# An antibody Fv against the sheet face of ribosomal protein bS6

Let's begin with a tryptophan, the only one in our target, small ribosomal subunit protein bS6 from Chloroflexota. It lay on a strand beside a patch of isoleucine and methionine, with charged residues around the rim.

Here is the target: MRQYELILILQPDLDEETRSGVIERVNTMIIESGGEIIKTDIWGTRQLAYEIQDFREGFYIYMEVSLSPASSTDFSQNLRYIEPIIRYMLIKED

And here is the starting antibody Fv: VH: QVQLVQSGAEVKKPGASVKVSCKAFGYTFTDAGIHWVRQAPGQGLEWVGWILIMVGFTRYAQKFQGRVTMTRDTSISTAYMELSRLRSDDTAVYYCARGDESISYYVFDYWGQGTMVTVSS VL: DIQMTQSPSSVSASVGDRVTIACQASQSVYDELNWYQQRPGKAPQLLIYKASTLFSGVPSRFSGSGSGTDFTLTINSLQPEDFATYYCQQNDSVPLTFGGGTKLEIK

Structure prediction before any mutation:
């Protein structure tokens, strides 16, 4: 098991219910892969350094998670199928 | 075509600072991270640290903590490494290298040409 | 920090030879092990990532294997352009660390 920082950037115009549903789905994916959620921190809406999918802003969610290295590739690939997520960054903690 | 172009060689005295630039071409600069790796003459490779361009997060190897600062300017697709309080054992070629998420942020798929920094009295 | 140990530190070989270079991690890095080639006076170039995956454009005479702590780079049928220094690098954990390098010289 390794610790990761996961940064999710969601579409900026989602209601709170939809955003919560995305977080819940991501949490489920982590747990089903045998991982653990350590921390979730809502950063909120921020300007993007460049336009993503015609959005100039994104809703940022910061997570600390535990994943096995064997499952981290499949996990990050499966994030691509969650439509409200416009960008994600899975980075290693030391 | 991905390319990283670094600033020219620098000669510095002990106690000075140096700032090396790394300009990115041929990809969306904010999609990747930039790592800095150095190589003293005749020696191996040593990781200095990296910056995740999208958010500006940095991580430095412990031996450089407090002396190195990595920044970026997304308007000109350029990353910077500044190393302060230079000493003679900082003499090395400093490379920037790209880590793109399509492979891994921590795999260096394209490298700059290197910048020689010489620290001498 | 994860220490990476390469062996041998240098090897002499002839064009057409098969060469194997070893890399050992001080703790498991799973398959998060990469190989770079550095020709004299040039920047390193990525050869192999994730222990065994060839980077785009790298000739098939290069192959990587291993997992956990023990890894190998194999070069089948050496060519003149393969005489260089080879580095392994782990990306399991920060700080990222390199092996000491293996210099491949023409015999």
């Amino acid at each position: 098991m390794r610790q990761y920082e996961l940064i999710l950037i969601l579409q900026p115009d989602l209601d709170e219910e939809t955003r919560s549903g995305v977080i819940e789905r991501v949490n489920t994916m982590i747990i089903e892969s045998g991982g653990e959620i350590i921390k979730t921190d809502i950063w909120g809406t921020r300007q993007l350094a460049y336009e993503i999918q015609d959005f100039r802003e994104g809703f940022y969610i910061y997570m600390e998670v535990s994943l096995s290295p064997a499952s981290s590739t499949d996990f990050s690939q499966n994030l691509r199928y969650i439509e409200p997520i416009i960008r994600y960054m899975l980075i290693k903690e030391d | 075509q991905v390319q990283l172009v670094q600033s020219g060689a620098e000669v510095k005295k002990p106690g000075a600072s140096v700032k090396v630039s790394c300009k990115a071409f041929g990809y969306t600069f904010t999609d990747a991270g930039i790592h800095w790796v150095r190589q003293a003459p005749g020696q191996g490779l040593e990781w200095v640290g990296w910056i995740l361009i999208m958010v500006g997060f940095t991580r430095y190897a412990q031996k450089f903590q407090g002396r190195v600062t990595m920044t970026r300017d997304t308007s000109i697709s350029t990353a910077y490494m500044e190393l302060s309080r230079l000493r003679s054992d900082d003499t090395a070629v400093y490379y920037c290298a790209r880590g793109d998420e399509s492979i891994s942020y921590y795999v260096f798929d394209y490298w700059g040409q290197g910048t020689m920094v010489t620290v001498s009295s | 920090d994860i220490q990476m140990t390469q062996s041998p530190s240098s090897v002499s070989a002839s064009v057409g030879d098969r060469v194997t270079i070893a890399c050992q991690a001080s703790q498991s890095v799973y398959d998060e092990l990469n190989w770079y080639q550095q020709r004299p006076g040039k920047a390193p170039q990525l050869l192999i990532y994730k222990a065994s995956t060839l980077f785009s454009g790298v000739p098939s005479r290069f192959s990587g294997s291993g997992s956990g702590t023990d890894f190998t780079l194999t070069i089948n049928s050496l060519q003149p352009e393969d005489f260089a220094t080879y580095y392994c690098q782990q990306n399991d954990s920060v700080p990222l660390t390199f092996g000491g390098g293996t210099k491949l010289e023409i015999k």

Every structure came from computation rather than measurement, as did every verdict on whether a mutation strengthened, weakened or maintained binding. Numbering runs sequentially along each chain, without an antibody scheme.

At the start, heavy W50, L52, M54, V55 and F57 in CDR-H2 covered the hydrophobic patch, which included target I7, I9, W43, M89 and I91. Around it, heavy D31 paired with target R87, heavy R59 with target E5, light E32 with target K92, and light D92 with target R2. Each variant was built on the running best and compared with it.

## The charged rim

Our first variant, heavy D31K in CDR-H1, ranked far worse than the start. The aspartate had formed a salt bridge and a backbone hydrogen bond with target R87, and a hydrogen bond with target Y50. With lysine, the antibody could not be placed reliably. A positive charge facing an arginine was the likely problem.

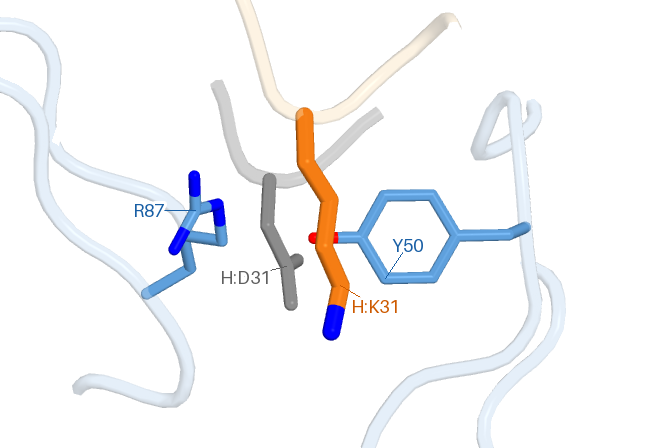
Heavy D31K is shown with the old side chain in gray, the new one in orange, and target Y50 and R87 in blue. Throughout, dashed lines are the polar contacts of just the one model drawn; only those that persist from model to model count as bonds in the text.

Light Q27M/E32R, both in CDR-L1, was predicted to be severely damaging. Light Q27 had only grazed target R2, whereas light E32 had made a salt bridge with target K92. No dependable arrangement emerged for the variant. I would suspect the charge reversal, although the two mutations were never separated.

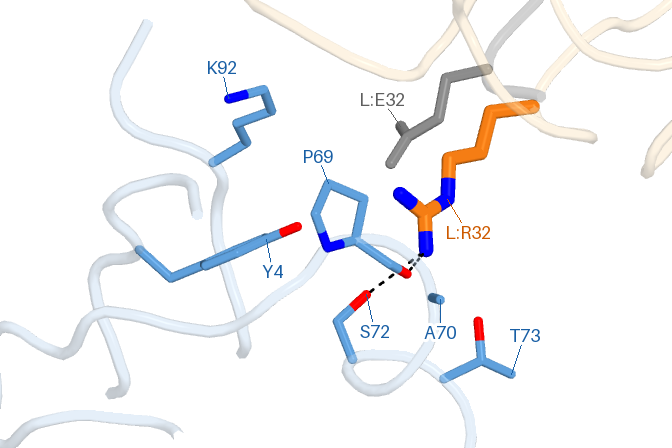
Light E32R is shown among target residues including Y4, P69 and K92.

## The hydrophobic patch and a flanking proline

With heavy L52T and light S93Y, predicted binding was much weaker. Heavy L52 had rested against target M89 and I91, while light S93 in CDR-L3 had hardly reached target K92. The new complex was too uncertain to read. A small, polar threonine may have covered the patch poorly, or the bulky tyrosine may have crowded its neighbors.

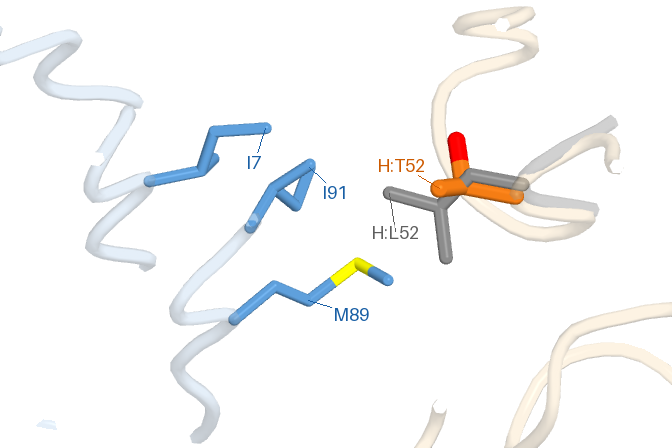
Heavy L52T appears beside target I7, M89 and I91.

Light Y30R/P95N was predicted to destabilize the complex greatly. Light Y30 in CDR-L1 had lain against target P69, a common pairing of rings. Light P95 had no lasting contact with the target, but a proline there often shapes CDR-L3. Either loss could have mattered, and there was no trustworthy structure to help us choose.

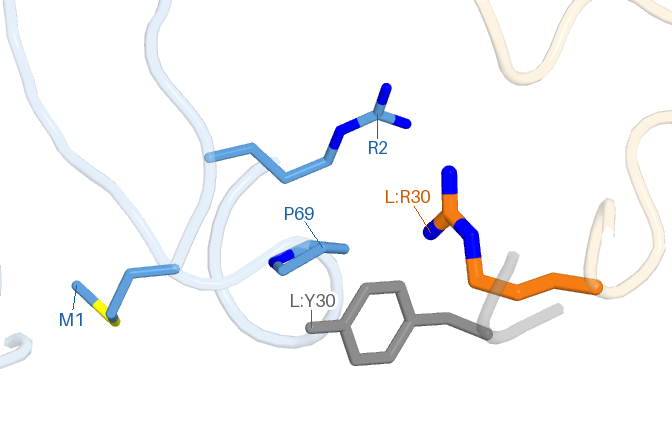
Light Y30R is drawn with target M1, R2 and P69.

Heavy F57I, in CDR-H2, ranked better and became the running best. The phenylalanine had touched target I7 and W43, whereas the isoleucine settled against target I91. Nearby, heavy V55 gained contact with target Y60, though heavy D31 lost its hydrogen bond to target Y50. A more compact hydrophobic side chain perhaps let the loop fit the sheet more comfortably.

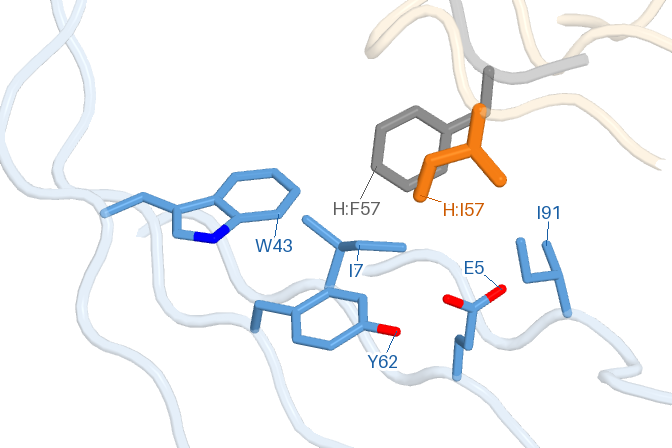
Heavy F57I is shown with target E5, I7, W43, Y62 and I91.

## CDR-H2 and the CDR3 loops

Combining heavy G56D with light D92E weakened predicted binding. Neither glycine nor aspartate at heavy 56 touched the target consistently. In CDR-L3, the glutamate kept a backbone hydrogen bond to target R2, but lost the salt bridge to it and the backbone hydrogen bond to target K92. Heavy V55 did gain contact with target M89. The longer acid may have misplaced its charge, or CDR-H2 may have needed glycine's flexibility.

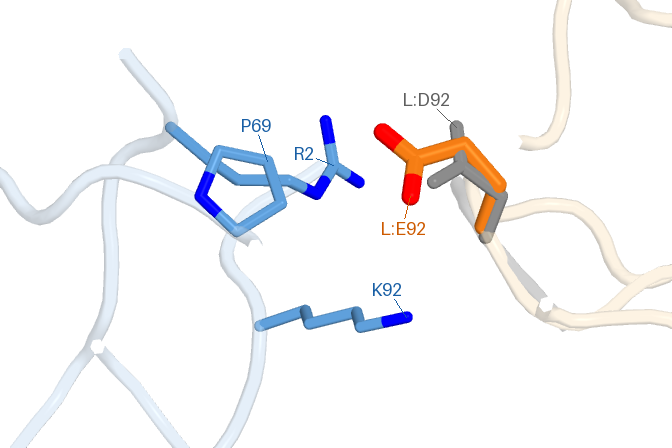
Light D92E appears near target R2, P69 and K92.

Heavy I57V ranked worse than the running best. Valine is just one carbon smaller, yet it lost the isoleucine's contact with target I91 and found no steady replacement. Heavy V55 also came away from target Y60, and heavy Y105 from target I91. Apparently this position needed enough reach as well as hydrophobic character.

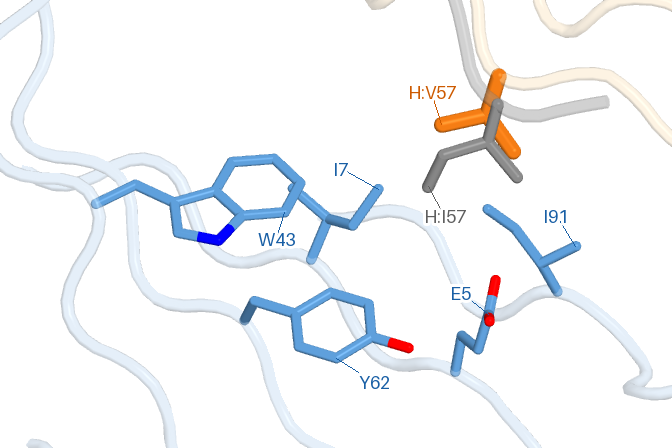
Heavy I57V is drawn among target residues including I7, W43 and I91.

Next came heavy R59Y/Y105L, which was predicted to be highly damaging. Heavy R59 in CDR-H2 had supplied the salt bridge to target E5. Heavy Y105 in CDR-H3 had covered target M89 and I91 and hydrogen-bonded to target R87. The variant had no reliable placement, but chemistry suggests a reason: tyrosine lacks arginine's charge, and leucine lacks tyrosine's ring and hydroxyl.

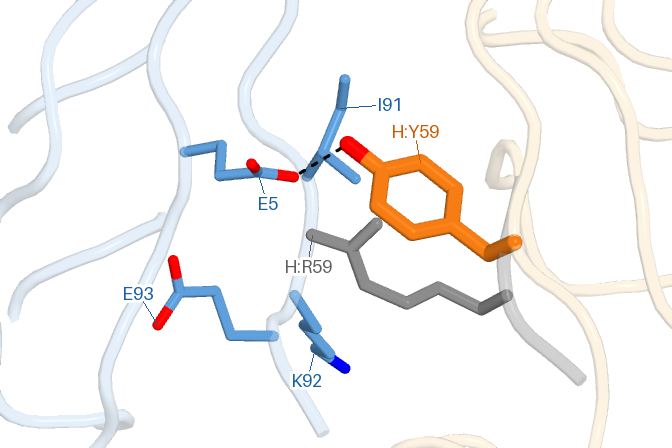
Heavy R59Y is shown with target E5, I91, K92 and E93.

Predicted binding was also far weaker for heavy I57L/R59L. Those residues had touched target I91 and paired with target E5, respectively, and their replacements gave no convincing complex. Leucine matches isoleucine in size but branches differently, and at heavy 59 it removed the charge. Either change might have been responsible.

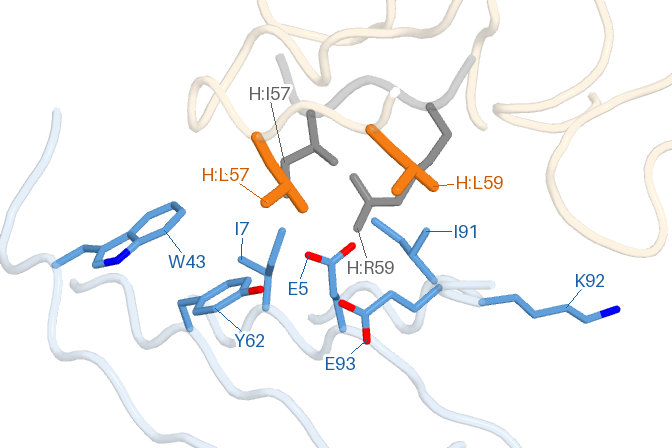
Heavy I57L/R59L appears with target residues including E5, I7, W43 and I91.

Heavy I57H, on its own, ranked far worse. Where isoleucine had met target I91, we now had a polar ring and no clear binding geometry. Burying histidine without suitable hydrogen-bond partners is costly, which may explain it. Taken with phenylalanine and valine, this suggested a preference for a nonpolar side chain of intermediate size.

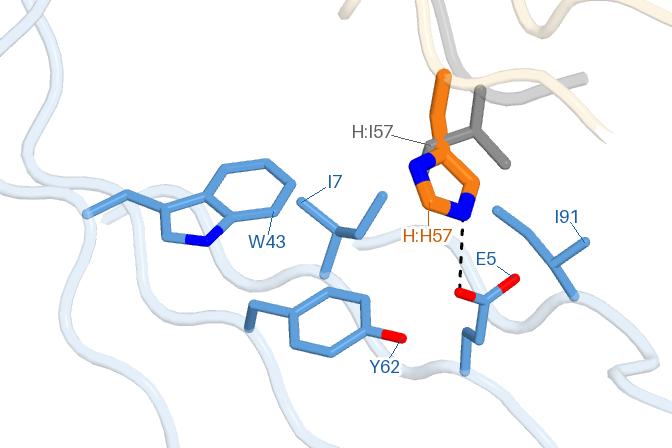
Heavy I57H is shown beside target E5, I7, W43, Y62 and I91.

Heavy R59N/Y106L was predicted to destabilize the complex severely. Heavy Y106 in CDR-H3 had lain along target I91 and K92 and hydrogen-bonded to that lysine's backbone, while heavy R59 had paired with target E5. The new contacts could not be assigned with confidence. Every variant lacking this arginine fared badly, but each carried a second mutation, so its importance remained an inference.

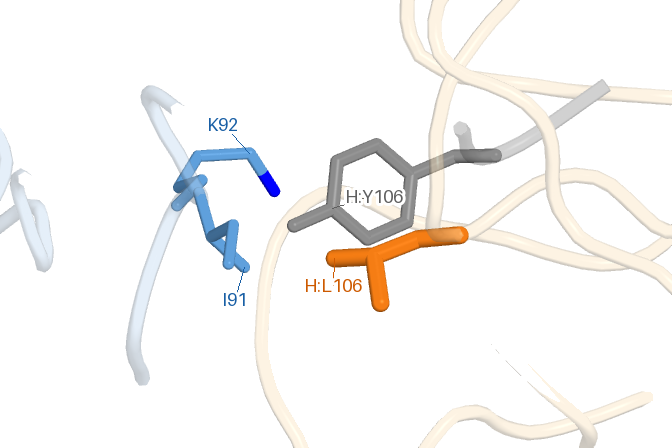
Heavy Y106L is drawn next to target I91 and K92.

## The target's Y50 loop and C-terminal segment

Heavy T30A with light N91D was predicted to be advantageous, and both were carried forward. In CDR-H1, alanine touched target Y50 as threonine had. In CDR-L3, aspartate kept the asparagine's backbone hydrogen bond to target K92 and added a salt bridge to it.

Elsewhere, heavy D31 settled against target Y50 and regained its hydrogen bond there. Backbone hydrogen bonds from heavy D31 to target R87 and from light D92 to target K92 disappeared, as did heavy Y105's contact with target M89. The new salt bridge is an appealing explanation, but neither mutation was tried alone.

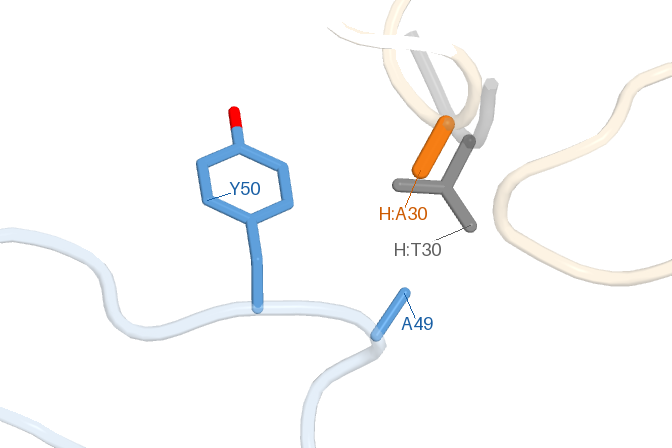
Heavy T30A is shown beside target A49 and Y50.

Heavy A30F/D31Q ranked worse than this new running best. The phenylalanine reached target I52 as well as Y50. The glutamine still touched target R87, but gave up the aspartate's salt bridge and its contacts with target Y50. Heavy M54 and V55 gained packing against target R87 and I7, respectively, and heavy T74 in the framework gained a backbone hydrogen bond to target Y50. Plausibly, these additions could not repay the loss of a well-placed acid.

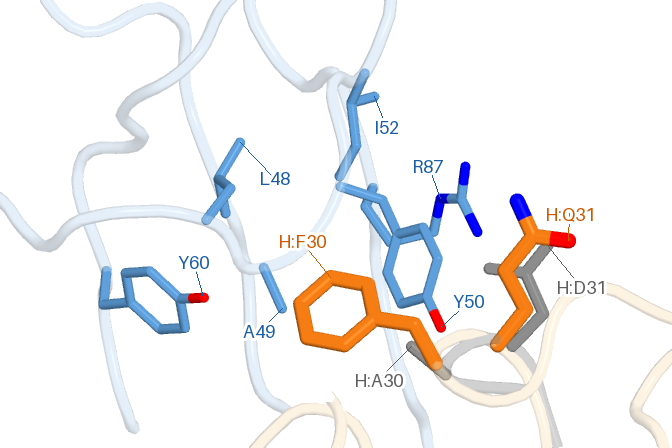
Heavy A30F/D31Q appears among target residues including Y50, I52 and R87.

For heavy M54V in CDR-H2, predicted binding was much weaker. Both side chains touched target M89, but heavy D31 lost its packing against target Y50, and heavy I57 lost a contact it had by then made with target I7. A short, branched valine may have seated the loop differently from a flexible methionine. The contacts did not fully explain so large a drop.

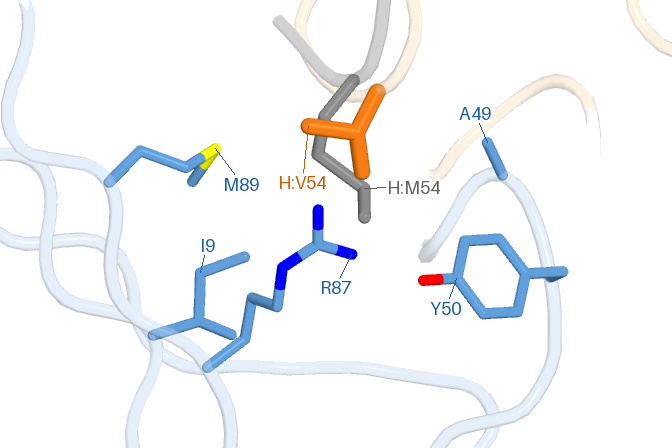
Heavy M54V is drawn with target I9, A49, Y50, R87 and M89.

Light V94Y in CDR-L3 was predicted to stabilize the complex, and it was kept. Valine had touched only target D94. Tyrosine extended along target K92, E93 and D94 and hydrogen-bonded to the lysine's backbone. A broad ring with a polar tip seemed well suited to this end of the target.

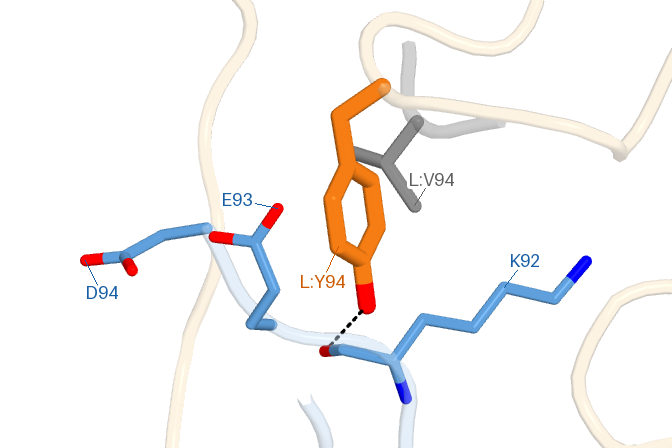
Light V94Y is shown with target K92, E93 and D94.

Pairing heavy T28V with light Y94Q gave a variant that ranked worse. In CDR-H1, valine preserved the threonine's contact with target Y50. The glutamine kept the hydrogen bond to the backbone of target K92 but lost the ring's packing along K92, E93 and D94. Heavy I57 also parted from target I91. The missing ring was the likelier cause, though the heavy-chain mutation may have contributed.

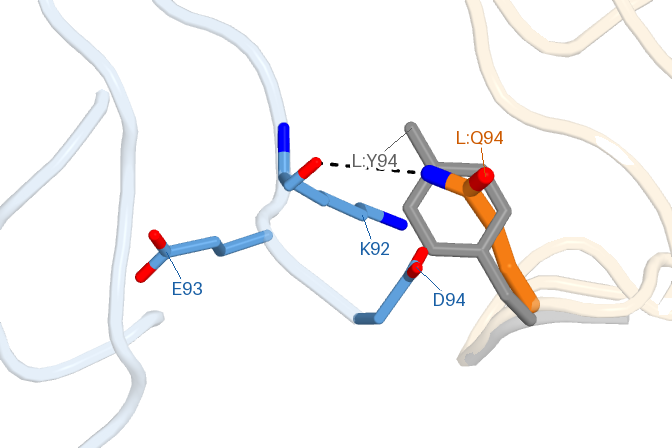
Light Y94Q appears beside target K92, E93 and D94.

## The whole interface

The best design overall carried heavy T30A/F57I and light N91D/V94Y. It ranked far better than the start, and its interface was predicted with confidence.

Here is its sequence: VH: QVQLVQSGAEVKKPGASVKVSCKAFGYTFADAGIHWVRQAPGQGLEWVGWILIMVGITRYAQKFQGRVTMTRDTSISTAYMELSRLRSDDTAVYYCARGDESISYYVFDYWGQGTMVTVSS VL: DIQMTQSPSSVSASVGDRVTIACQASQSVYDELNWYQQRPGKAPQLLIYKASTLFSGVPSRFSGSGSGTDFTLTINSLQPEDFATYYCQQDDSYPLTFGGGTKLEIK

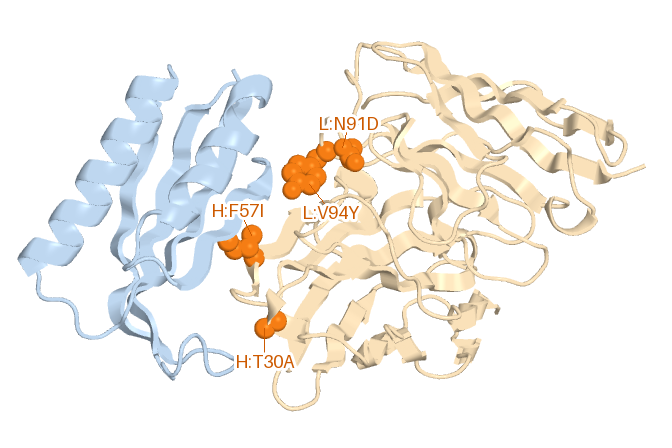
The final complex is shown with the target in pale blue, the binder in pale orange, and side chains that differ from the start as orange spheres.

So what did this target want? In the center, the predictions favored a fitted hydrophobic cover over target I7, I9, W43, Y60, M89 and I91, supplied by heavy W50, L52, M54, V55, I57 and Y105. Single mutations gave the clearest lessons: methionine over valine at heavy 54, and isoleucine over phenylalanine, valine or histidine at heavy 57.

At the rim, they favored an acid at heavy 31, near target Y50 and R87, although the final model retained only its contacts with Y50. With less certainty, because the mutations came in pairs, they favored arginine at heavy 59 facing target E5, and the acids light E32, D91 and D92 around target R2 and K92. Tyrosines at heavy 106 and light 94 both packed against that lysine and hydrogen-bonded to its backbone.

What the predictions discouraged was placing positive charges opposite the target's basic residues, shortening the central aliphatic side chains or making them polar, and trading away a salt bridge for extra packing.